# Replacements in a minibinder against AF_1993

The target was the uncharacterized protein AF_1993 from Archaeoglobus fulgidus.

Target sequence: NYYYEANYDKELVAYDEGVFNDRVHFTSELLGPGTYRIIAGGTGIVEDIEIIDRSGNVVAKHEDTTNLLYGSSNSFVVRVNYAPPNPGEEYEATIEIYRYVEK

Starting binder sequence: SKVRIVIKITADSAEEAWRLTEEILRFALELARKLGIMIRYHIKWEDGRFEIEIFVEAEDPEVAEEFAKRLEQLAREIADQMGVKVEITIEVE

Predicted complex (target, then binder):
Amino acid sequence: NYYYEANYDKELVAYDEGVFNDRVHFTSELLGPGTYRIIAGGTGIVEDIEIIDRSGNVVAKHEDTTNLLYGSSNSFVVRVNYAPPNPGEEYEATIEIYRYVEK
Amino acid sequence: SKVRIVIKITADSAEEAWRLTEEILRFALELARKLGIMIRYHIKWEDGRFEIEIFVEAEDPEVAEEFAKRLEQLAREIADQMGVKVEITIEVE
């Protein structure tokens, strides 16, 4: 969004991409407290974006978006689950995670 | 104890909606720190409306409810000052 991005810098904290033909997931490093933009993409199906706490529990699951603005007062891990668009079909999967920092 | 707070913001411009969102989140994070509780949140923009969903987990349900009440009070107060409409729903589990 314009206002949020005008007053904050975005720091890329995770990026990955690959080509697959089966279900896969990307799992981030442990991210510190803060506000993050999580963008999952590619040519496959993004099934969900999961938020995992320090103990390994899934505390949130987002199935309705591939561009999530999320924040926490505690550390967490992001896991994105991908699937081929058709069984066995080759597809690209991408993940970008930005942290917002005040200018 | 778990509390879910949903704040739906209807403003004349996206800038006003984001300004209110930033104020609410700044207060929520500071209040959470003072009360020693953890929060997580996500923000989405839907056709003409912002929605902030805040989740609180606290050992003491009275603390979680205090957080929700104080956040609601602040959000309504700032929204009134800005002339921005808010709908606030608090769900306690």

All structures and binding effects described here were computed, and none was measured.

Round 1. W18M replaced a tryptophan in the binder's first helix that hydrogen-bonded to target N1 and lay against N1, Y3, Y4 and L69. Predicted affinity fell, so the starting design remained the parent, the best design so far. Methionine still touched target N1, Y3 and Y4 but lost the hydrogen bond and L69. A flexible chain may have suited the target's tyrosines less well than a flat ring.

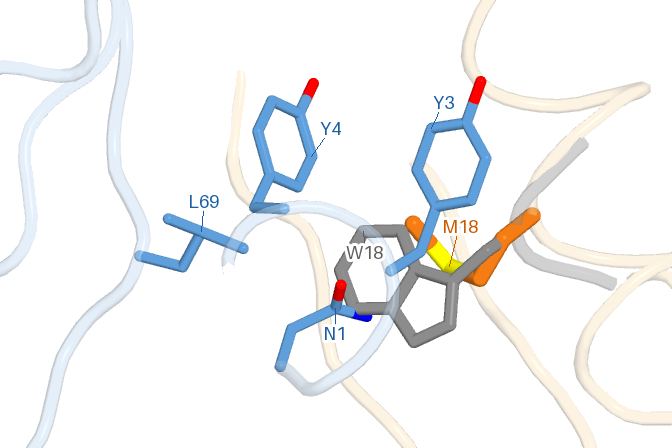
W18M near target N1, Y3, Y4 and L69, with the old side chain gray, the new one orange and target residues blue. Only one of the repeated predictions is pictured each time, with dashes for its possible hydrogen bonds; a bond that most other predictions lack is treated as absent in the text.

Round 2. W18T put a small, polar residue in place of the same tryptophan, between the target's N-terminus and L69. Computed binding went down, and the parent was retained. Threonine touched target Y3 and Y4 and hydrogen-bonded to the Y3 backbone, while binder I43 lost its backbone bond to target L69. Threonine was probably too small to fill this site.

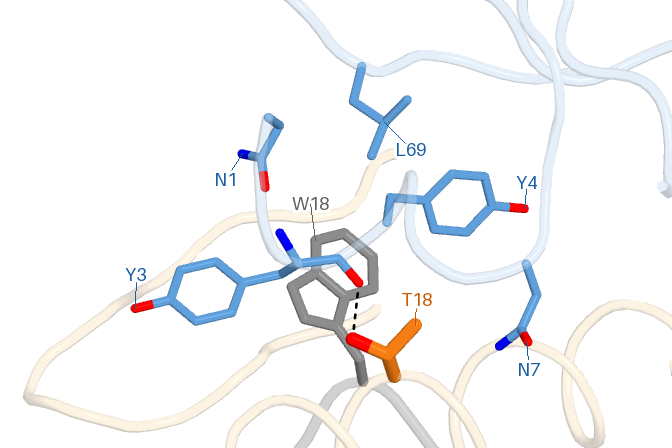
W18T with target N1, Y3, Y4, N7 and L69.

Round 3. W18F exchanged that tryptophan, with its hydrogen bond to target N1, for a smaller aromatic residue. Predicted affinity rose, and F18 was carried forward. Phenylalanine nestled against target Y3, Y4 and N7, and binder E22 gained a hydrogen bond to target Y4. Position 18 evidently could do without target N1 and L69. Together, the three replacements suggested that an aromatic ring beside the tyrosines mattered more.

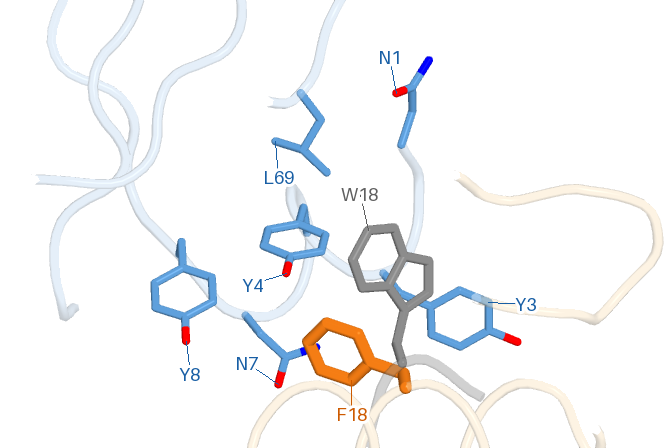
W18F with target N1, Y3, Y4, N7, Y8 and L69.

Round 4. M38L changed a methionine in the binder's second strand that rested on target loop residues S73 and N74. Computed binding was about the same, and the parent stayed. Leucine touched only N74, and binder K44 formed a salt bridge with target D64. Trading one hydrophobic side chain for another seemed to offer this polar loop nothing new.

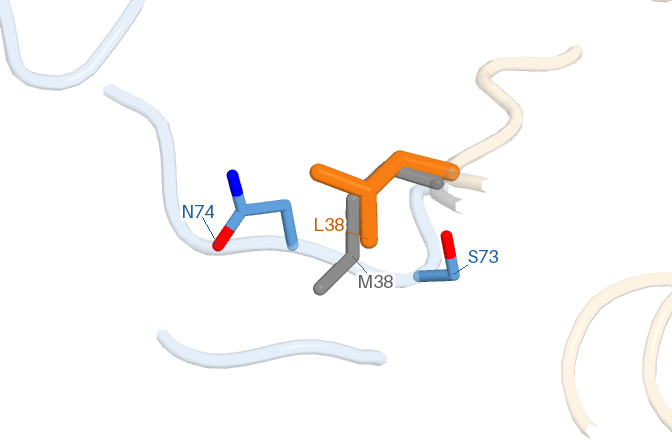
M38L beside target S73 and N74.

Round 5. M38T placed threonine at the same position, where methionine met target S73 and N74. Computed binding went up, making this the new parent. Threonine formed a hydrogen bond to N74, which likely explained the gain, since a hydroxyl is a natural partner for an asparagine. Its branched shape also tends to favor strands.

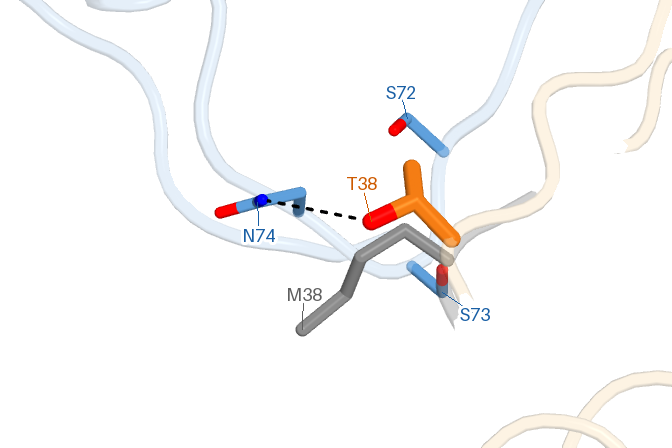
M38T beside target S72, S73 and N74.

Round 6. I39Y altered the next binder residue, whose backbone hydrogen-bonded to target S72 and S73. Predicted affinity fell sharply, and I39 was kept. The binder could no longer be placed reliably on the target, leaving no contacts to interpret. Tyrosine has the same backbone groups, so its bulk may have disturbed the fold or the strand's alignment.

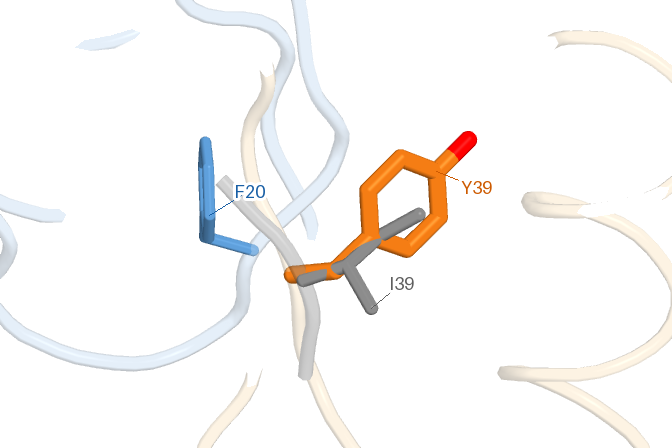
I39Y near target F20, with the old binder superimposed on the new pose.

Round 7. T21S removed a methyl group from a threonine in the binder's first helix that only grazed target Y4. Predicted affinity held steady, and the replacement was not adopted. Serine had no consistent target contact, although binder W45 now touched target N1 and Y4. The methyl group had apparently contributed little.

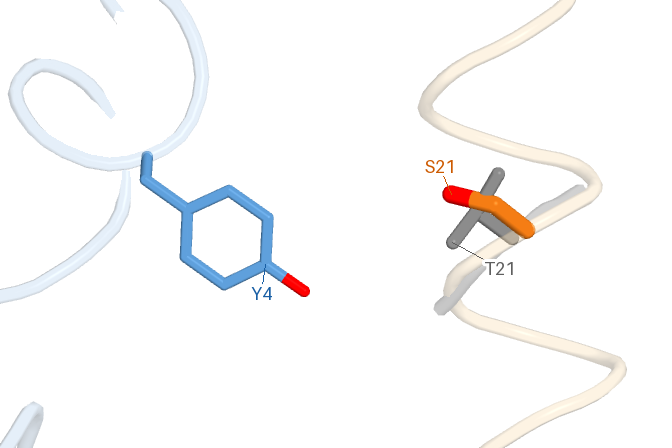
T21S near target Y4.

Round 8. T21L swapped that threonine, at the fringe of target Y4, for a larger hydrophobic residue. Computed binding went up, and L21 joined the parent. Leucine also just brushed Y4, and binder W45 gained a contact with target N1, as it had with serine. The contacts therefore did not explain the gain. Leucine's preference for helices may have steadied the binder.

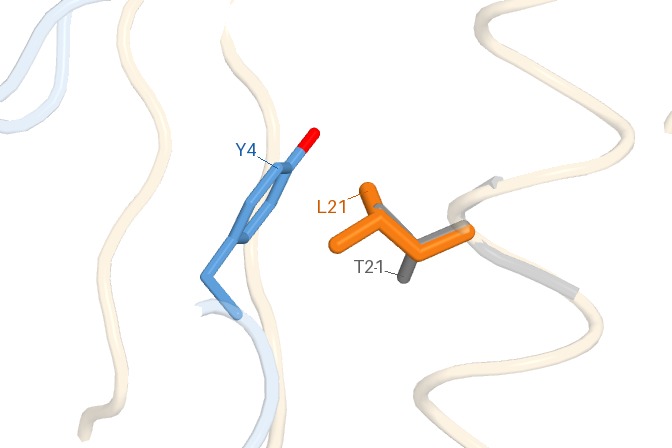
T21L near target Y4.

Round 9. Y41Q replaced a tyrosine in the binder's second strand. It had covered target T35, G71 and S72, hydrogen-bonded to T35 and the G34 backbone, and paired its own backbone with G71. A large fall in predicted affinity followed, so the parent stood. No dependable binding arrangement emerged. Glutamine can form hydrogen bonds, but it presumably lacked the reach and broad surface of the ring.

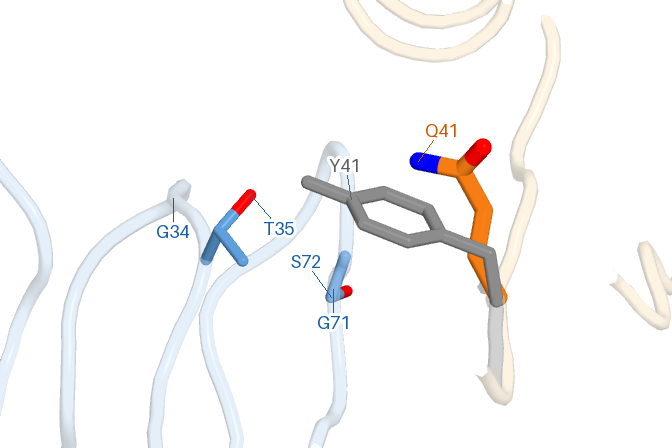
Y41Q with target G34, T35, G71 and S72.

Round 10. L25K and Y41L were made together. Binder L25, in the first helix, had lightly touched target Y4 and T35, while binder Y41 engaged target G34, T35, G71 and S72. Computed binding went down steeply, and neither replacement was kept. The binder's position became uncertain. Losing the tyrosine could have sufficed, given round 9, but a charge at a possibly buried position could also have been costly.

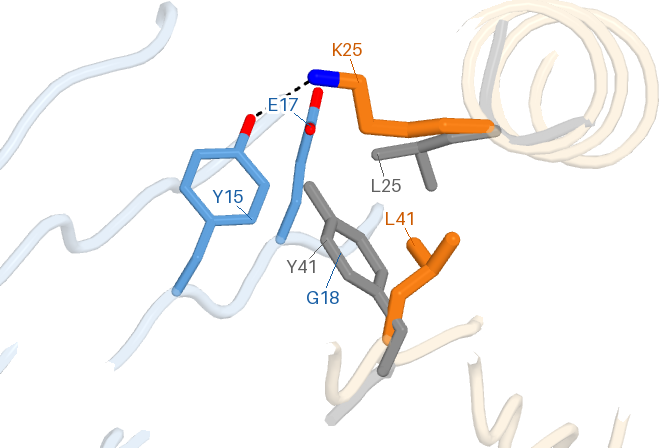
Y41L and L25K with target Y15, E17 and G18, the old binder overlaid on the new pose.

Round 11. A14P and H42R changed a first-helix alanine that touched target Y3 and a second-strand histidine that lay against target H62 and L68. Predicted affinity rose, and both passed into the parent. Proline still met Y3, while arginine kept the histidine's partners and added a salt bridge to target D64. A long, positive side chain reaching an acidic loop residue was a plausible benefit, but neither replacement was tested alone, so neither could be credited.

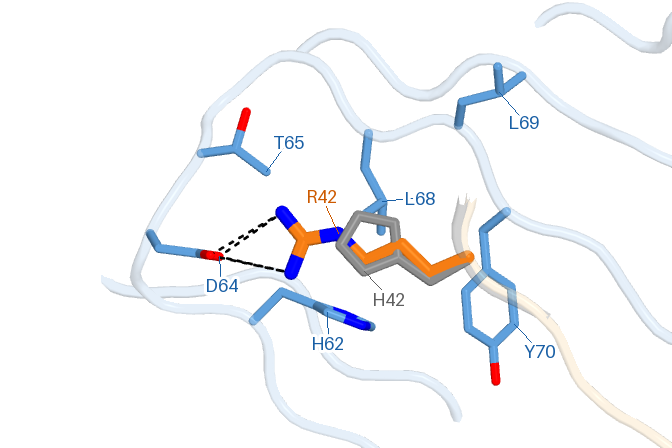
H42R with target H62, D64, T65, L68, L69 and Y70.

Round 12. W45Q replaced a tryptophan further along the binder's second strand that leaned on target N1. There was little change in computed binding, and W45 stayed. Glutamine made only glancing contact with target N1, Y4, R37 and L69. Elsewhere, binder E15 hydrogen-bonded to target Y3, and the backbone of binder D47 to target N1. These bonds may have offset the lost packing, or the tryptophan may have added little.

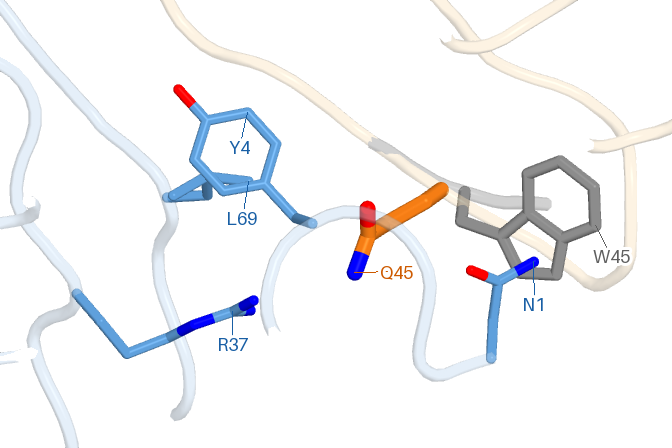
W45Q with target N1, Y4, R37 and L69.

Round 13. L25N and F50T made two hydrophobic binder residues polar. L25 had skimmed target Y4 and T35, and F50, in the third strand, had sat against target N1 and Y3. Predicted affinity fell a long way, and the pair was dropped. Neither new residue held a lasting target contact. Binder P14 also lost target Y3, and binder F18 lost target N7. The packing between the binder's helix and sheet may have loosened, though the two effects could not be separated.

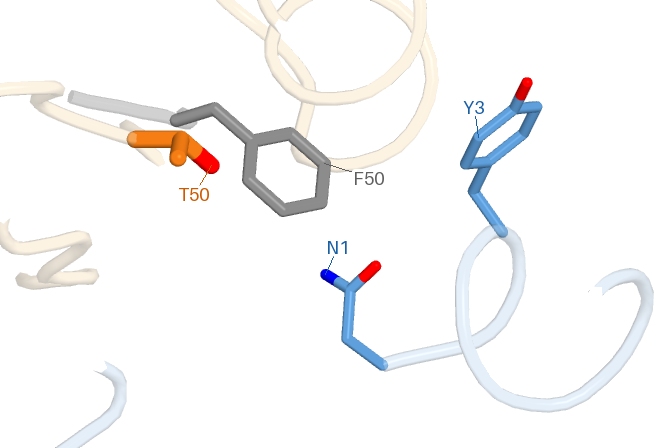
F50T near target N1 and Y3.

Round 14. R40N shortened an arginine in the binder's second strand that lay across target V59 and Y70. Computed binding was essentially unchanged, and the parent kept R40. Asparagine retained Y70, lost V59 and hydrogen-bonded to target S72. This looked like an even trade, suggesting that the positive charge was dispensable here.

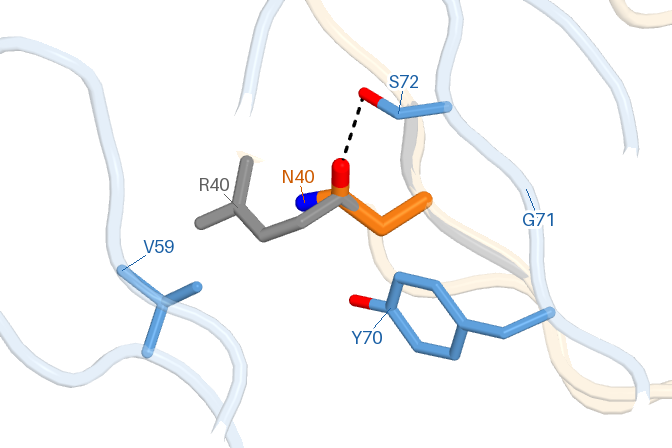
R40N with target V59, Y70, G71 and S72.

The best design overall came from round 11 and carried A14P, W18F, T21L, M38T and H42R. Its predicted affinity was far above that of the start, and its interface was modelled with confidence.

Final binder sequence: SKVRIVIKITADSPEEAFRLLEEILRFALELARKLGITIRYRIKWEDGRFEIEIFVEAEDPEVAEEFAKRLEQLAREIADQMGVKVEITIEVE

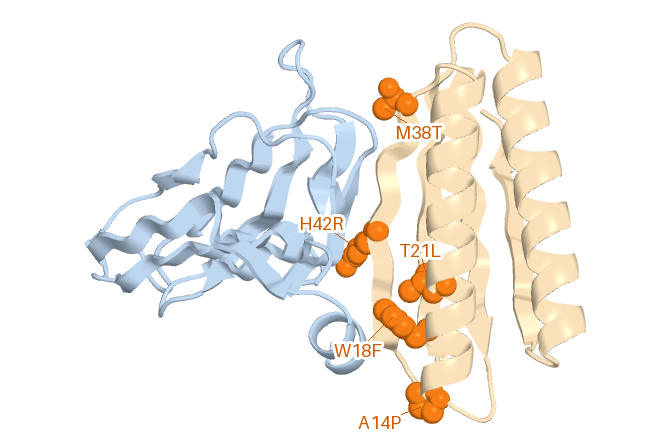
The whole final complex, with the target pale blue, the binder pale orange and side chains that differ from the start as orange spheres.

The predictions favored a binder whose second strand paired with the target backbone, joining binder I39, Y41 and I43 to target S73, G71 and L69, respectively. Along that strand they preferred a small hydrogen-bonding residue at 38 for target N74, isoleucine over tyrosine at 39, and tyrosine at 41 for target T35. Arginine at 42, facing target D64, was favored in combination with proline at 14.

On the binder's helix, the predictions favored phenylalanine at 18 against target Y3 and Y4, and leucine at 21. Binder positions 40 and 45 tolerated the neutral polar residues tried. The changes to avoid were removing the ring at 18 or 41, placing a bulky aromatic at 39, and making 25 and 50 polar together.